# Editing a minibinder against a TACK group transcription elongation factor

The target is a transcription elongation factor from the TACK group, possibly a single domain of it.

Target sequence: MGRKKRRRTFALKRVKRQSSMFRCPSCQHTSIVIDIDRKAGIARISCINCGLKRTIEVGEEEEQVDVYARFYDSFTEGT

Starting binder: SPQFDFMQFLFQKVNNVMESDDDDEIDEVADDVIDKLRQSGQDPLETLRRTRDKIDKMLEEEGDDEETIFGKILKKMKKIANKALDRLQ

Folding the sequences together gives this model.
């Protein structure tokens, strides 16, 4: 069933409410949001607090935590 | 610094109601936000206005990418800040 509308949900609540929040390596706030676009094969990483933004490639089976780990490692090595 | 981080608090509250269009639920979040600001000792009007201005700047820098989780969160944070401001005025 279409899941983009608000629907509540006990049967199937697979709406995208799983926006986990991650610690930003630049400002140290728990303010990182990760948008995964599986059709494009990319993830967009954004910080609500300091405005940091990055785009990285994502594998088909990667989830937000996997993207965050790779982003974090890449950020700390490049800074 | 052990200062209360209102931006983080607002973000976390909004993230919990991202899929809600229920005005009663949004109003309850706005009341919670006001209560928390008063408990923190921060001026609710000044803090909400400053936070809204920061969100607006981020939305401008984001451009017109309204379908991302990031953009949706910013818009809902702004909506709740505006509801809280309306209730205080």

All structures and binding outcomes here are in silico predictions, not measurements.

## Helix 1 and the contacts with target M21 and N49

The binder edit Q12→Y ranks worse than the starting design, which serves as the baseline. Q12 sits in helix 1 and packs against target M21, and the tyrosine does the same. The larger ring finds no new partner, but the contacts do not show why it should do harm. The baseline keeps Q12.

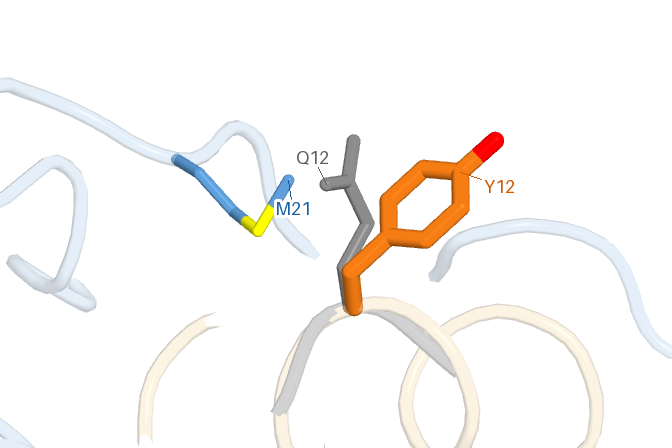
Binder edit Q12→Y beside target M21, with the old binder laid onto the new pose; in the close-ups, old side chains are gray, new ones orange and target residues blue. These views use one predicted model apiece and draw its polar contacts as dashes; some don't hold up in repeat predictions, and the text doesn't count them.

F11→Y, also in helix 1, is expected to hurt binding severely. In the baseline, the phenylalanine lies against target M21, S31, V33 and I48, a mostly nonpolar patch. With tyrosine, the binder can no longer be placed on the target with confidence. The two side chains differ only by a hydroxyl, so a reasonable inference is that the patch has no room or hydrogen-bond partner for it. F11 stays.

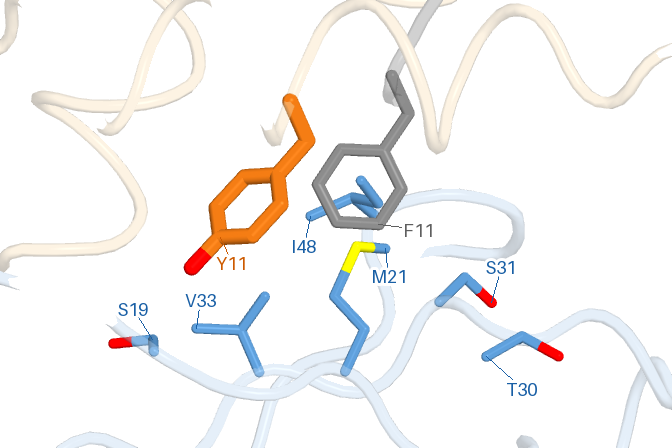
Binder edit F11→Y with target S19, M21, T30, S31, V33 and I48.

For N15→M/K54→Y, the predicted effect is strongly negative. Binder N15, in helix 1, hydrogen-bonds to the backbone of target S19 and rests on M21. Binder K54, in helix 3, hydrogen-bonds to both the backbone and side chain of target N49. The variant has no reliable binding geometry. Methionine is a poor substitute for an amide's hydrogen bonds, and tyrosine lacks lysine's flexible, charged tip, so either edit could be responsible. Neither is kept.

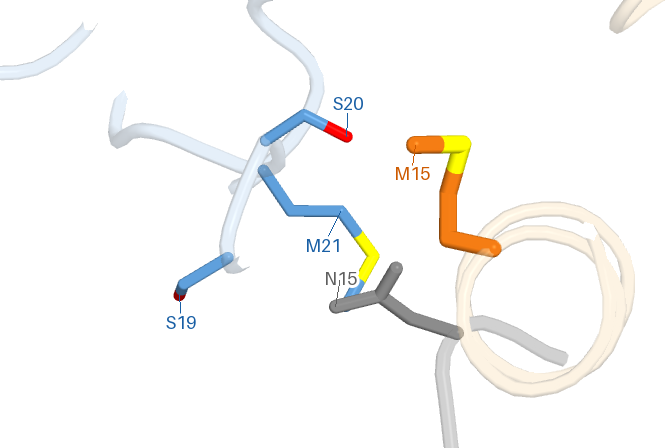
The binder's N15→M edit with target S19, S20 and M21.

## The N-terminal loop and target H29

D5→T ranks worse than the baseline. The aspartate, in the loop before helix 1, packs on target H29 and hydrogen-bonds to it. With threonine, the placement of the binder is uncertain, so there are no dependable new contacts to compare. A branched side chain may fit this spot poorly. The edit is dropped.

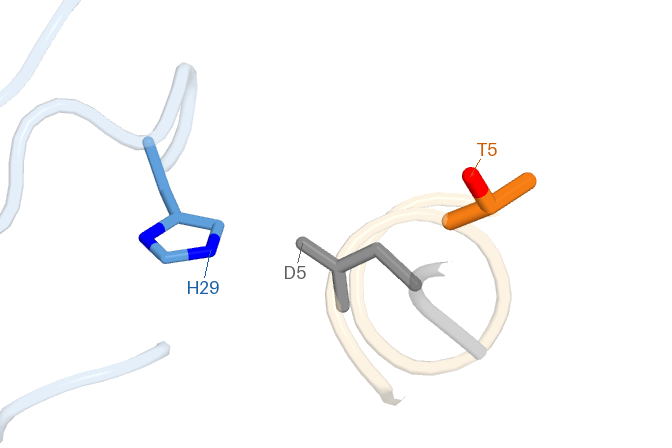
Binder edit D5→T next to target H29.

D5→S/D65→S ranks far better and becomes the new baseline. Binder S5 still packs on target H29, but its hydrogen bond now goes to target N49. The neighboring residues also join the interface: binder P2 settles against target Q28 and H29, and the backbone of binder Q3 hydrogen-bonds to H29. In another binder loop, D65 only grazes target R44, and S65 has no lasting contact.

A small polar residue at position 5 plausibly lets the N-terminus lie closer to the target. The new contacts cluster there, but the two edits arrive together and each removes a negative charge, so the gain belongs to the pair.

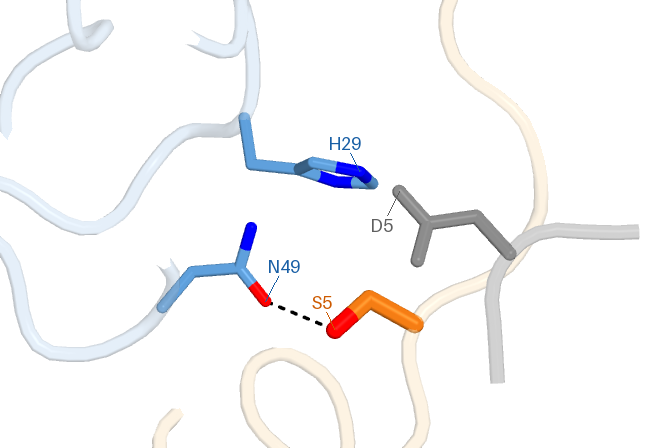
The binder's D5→S edit with target H29 and N49.

## Helix 4 and target V33

I73→N is predicted to be harmful. In the baseline, this helix 4 isoleucine packs on target V33, whereas the asparagine makes no consistent contact. Binder F11 also loses touch with target S31, while binder I69 picks up target S19. A shorter, polar side chain probably cannot replace the nonpolar fit against a valine, and I73 remains.

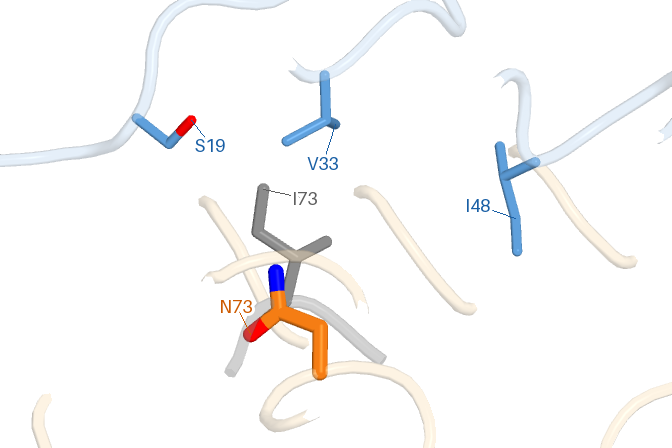
Binder edit I73→N with target S19, V33 and I48.

## The loop between target H29 and N49

With S5→G, predicted affinity is much lower. The serine's hydrogen bond to target N49 disappears, and glycine only brushes H29. Binder P2 and Q3 lose their hold on target Q28 and H29 as well. New packing of binder N15 on target Q18 and binder F70 on target C47 does not compensate.

Small size alone is therefore not enough at position 5. The serine hydroxyl seems to anchor the loop, while glycine removes that anchor and makes the backbone more flexible. The baseline retains S5.

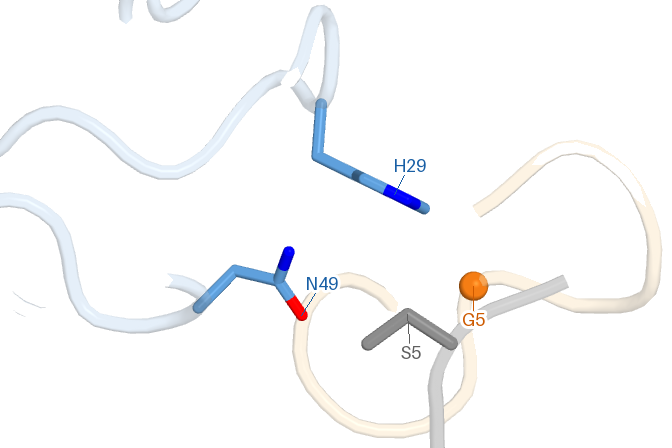
Binder edit S5→G with target H29 and N49.

## The target strand around D35 and the loop at Q18

I69→F ranks far worse. Binder I69, at the start of helix 4, packs on target V33 and D35 and makes a backbone hydrogen bond to D35. Phenylalanine keeps the packing and reaches target S19, but the backbone bond is lost and the binder shifts on the target. Binder M58 gains contact with target N49, while the N-terminal contacts of P2 and Q3 vanish.

The ring appears too bulky to sit by this strand without moving the whole binder, which would explain losses so far from the edit. I69 is retained.

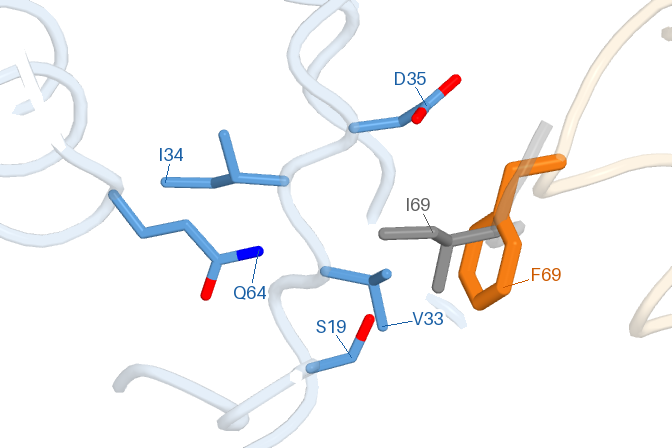
Binder edit I69→F with target S19, V33, I34, D35 and Q64.

N16→T is predicted to be harmless, though no help either. The helix 1 asparagine hydrogen-bonds to target Q18, which the threonine hardly reaches. That bond apparently contributes little, as is common when water can satisfy both polar partners. The baseline is unchanged.

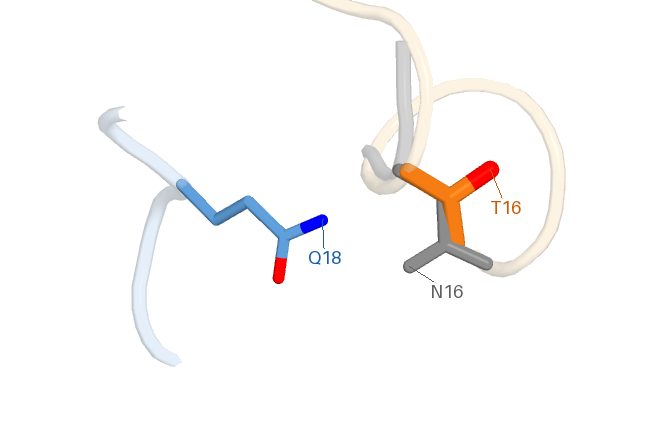
Binder edit N16→T beside target Q18.

The variant T68→S/I73→L is expected to hurt. Binder T68, in the loop before helix 4, packs on target D35, and the smaller serine keeps only a glancing contact. Binder L73 packs on target V33 as the isoleucine does. A salt bridge appears between binder E25 and target K16, without rescuing the variant. The missing methyl at 68 or the different branching at 73 could loosen the fit, and this variant cannot separate them. Both edits are discarded.

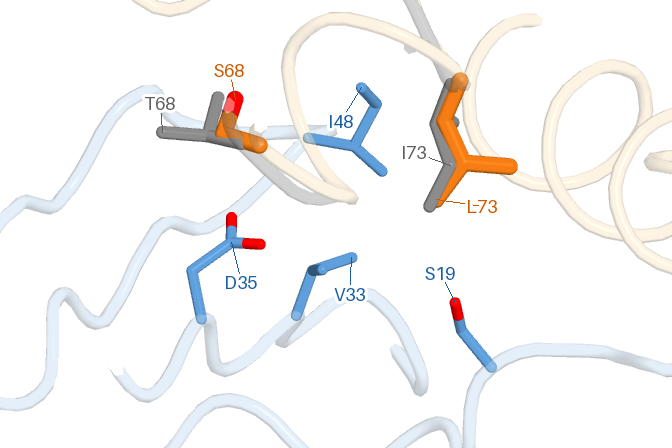
Binder edits T68→S and I73→L with target S19, V33, D35 and I48.

P2→A/F70→P also ranks worse than the baseline. At the binder's N-terminus, alanine keeps proline's contact with target Q28 but loses H29. In helix 4, F70 packs on target V33, S46 and I48 and makes a backbone hydrogen bond to D35; proline touches only S46. Binder T68 comes away from target D35 too.

Proline has neither a broad aromatic face nor a backbone NH to donate a hydrogen bond. That makes position 70 a likely source of the loss, although the edit at position 2 may contribute. Neither is carried forward.

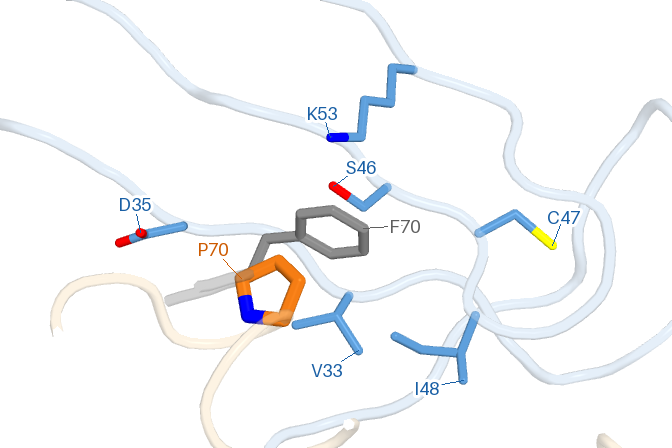
The binder's F70→P edit with target V33, D35, S46, C47, I48 and K53.

## Helix 1 at target H29 and T30

Q8→E is expected to help, and it joins S5 and S65 in the baseline. The helix 1 glutamine packs on target H29 and T30 and hydrogen-bonds to the T30 backbone. Glutamate keeps all of this and adds a hydrogen bond to H29. It has nearly the same shape as glutamine, and its carboxylate is a good acceptor for a histidine NH, so it probably gains the bond without disturbing the fit.

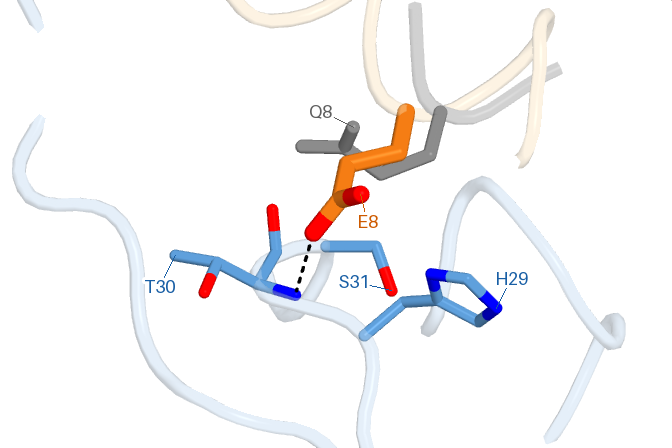
Binder edit Q8→E with target H29, T30 and S31.

## The start of helix 4

The predicted effect of E25→Y/I69→L is negative. Binder position 25, in helix 2, has no persistent contact with the target as either residue. Binder L69 preserves the packing on target V33 and D35 and the backbone hydrogen bond to D35. The contacts do not explain this result. The strand may prefer isoleucine's shape, or the helix 2 edit may act indirectly. The baseline stands.

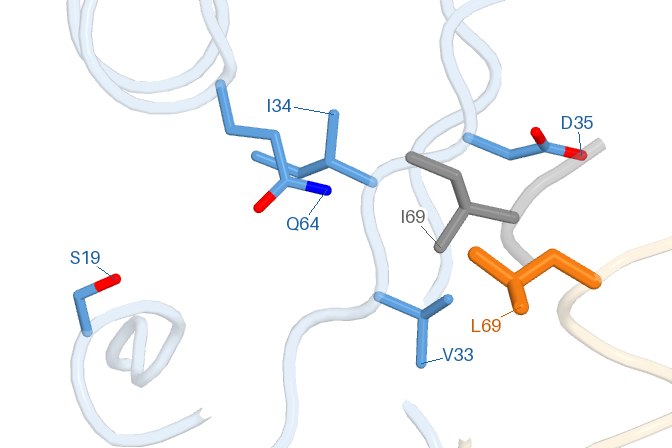
The binder's I69→L edit with target S19, V33, I34, D35 and Q64.

S5→D/I69→N ranks worse. Binder D5 packs on target H29 and hydrogen-bonds to both H29 and N49, yet P2 and Q3 lose their contacts with target Q28 and H29. Binder N69 keeps its contacts with target D35 and gains a hydrogen bond to the I34 backbone, but gives up the packing on V33. Binder F11 newly touches target T30.

Extra hydrogen bonds at the edited positions thus do not ensure a better design. The detached N-terminus and the lost nonpolar contact may each outweigh them, and both edits are set aside.

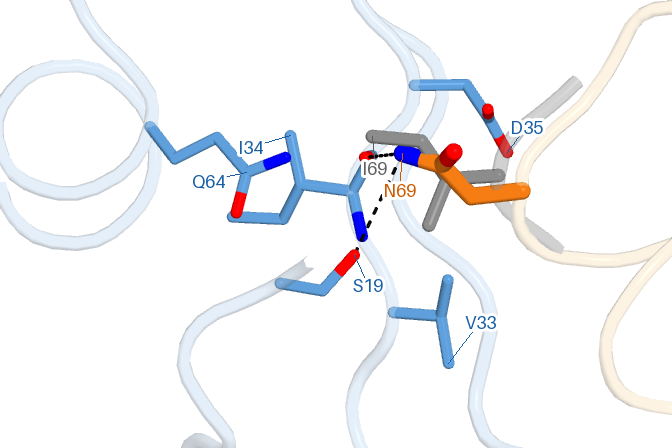
The binder's I69→N edit with target S19, V33, I34, D35 and Q64.

## Helix 1 along target M21 and T30

Q12→E ranks about the same as the baseline. Glutamate packs on target M21 just as glutamine does. Together with the earlier tyrosine result, this suggests that the size and shape of the side chain matter more here than its charge. Q12 stays.

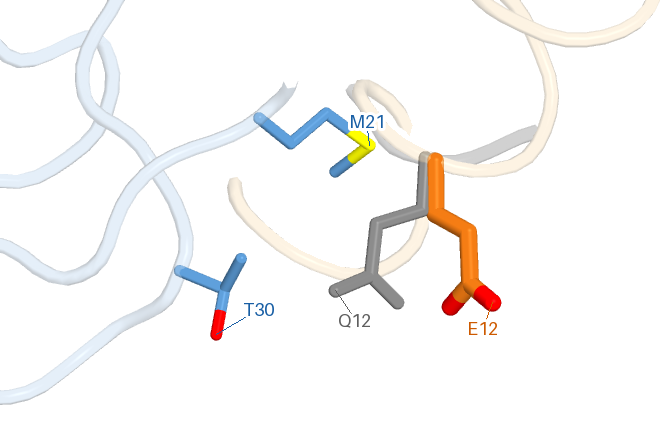
Binder edit Q12→E with target M21 and T30.

For E8→N/D24→H, predicted affinity is essentially unchanged. Binder N8 still packs on target H29, but trades the bond to H29 and the contacts with T30 for a hydrogen bond to target S31. Binder Q12 now bonds to the T30 backbone, while binder F70 loses contact with target V33. Position 24, in helix 2, has no stable target contact before or after.

The polar network seems able to rearrange, so a negative charge at position 8 may not be essential, although the second edit leaves some doubt. The baseline keeps E8 and D24.

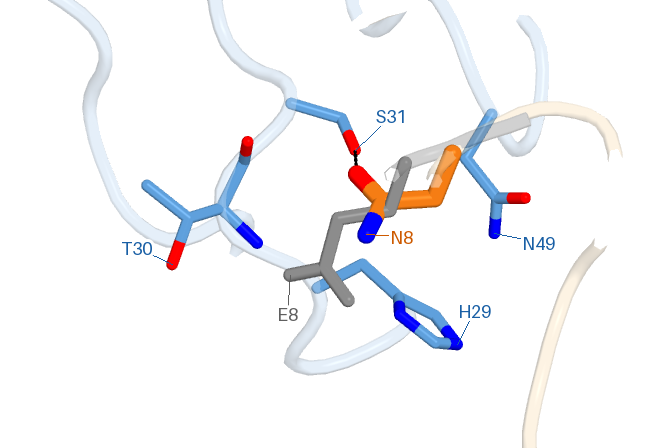
The binder's E8→N edit with target H29, T30, S31 and N49.

E8→G/Q12→D is predicted to be harmful. Binder G8 loses the packing and hydrogen bonds with target H29 and T30, and only skims N49. Binder D12 no longer holds contact with target M21, presumably because it is shorter than glutamine or glutamate. Both replacements also favor a helix less than the residues they displace. Their separate costs are unknown, and neither is kept.

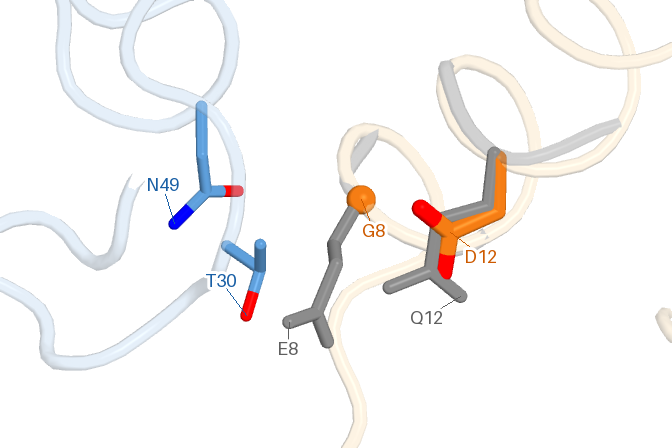
Binder edits E8→G and Q12→D with target T30 and N49, the old binder laid onto the new pose.

## What the target wants from a binder

The best design overall carries D5→S/Q8→E/D65→S. It ranks far better than the starting design, and its interface is predicted with confidence.

Final binder: SPQFSFMEFLFQKVNNVMESDDDDEIDEVADDVIDKLRQSGQDPLETLRRTRDKIDKMLEEEGDSEETIFGKILKKMKKIANKALDRLQ

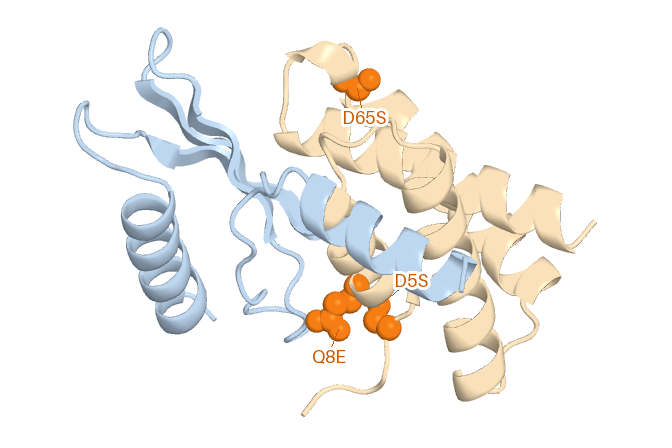
The whole final complex, with the target in pale blue, the binder in pale orange and the side chains that differ from the start as orange spheres.

The predictions favor a closely fitted nonpolar center over target M21, V33 and I48. Binder F11 touches all three, I69, F70 and I73 cover V33, and M7, F70, L74 and M77 meet I48. Phenylalanine is preferred at 11 and isoleucine at 69 and 73. No variant that replaces T68 or F70 does as well as its baseline, and the backbone bonds from binder 69 and 70 to target D35 appear worth preserving.

Around target H29, the predictions favor serine at binder position 5, which bonds to target N49 and accompanies the docking of P2 and Q3. Position 8 suits a hydrogen-bonding side chain, with glutamate ahead of glutamine and asparagine a possible alternative. Position 12 accepts glutamine or glutamate against target M21, and position 16 tolerates threonine. Binder N15 and K54 bond to the backbones of target S19 and N49, and replacing them together is costly. The salt bridges from binder E19 to target R17 and binder E62 to target K53 are untested.

The predictions argue against tyrosine at binder 11 or 12, an aromatic ring at 69, asparagine at 73, and glycine or threonine at 5. On the weaker evidence of paired edits, they also disfavor proline at 70 and shortening 8 and 12 until they no longer reach the target.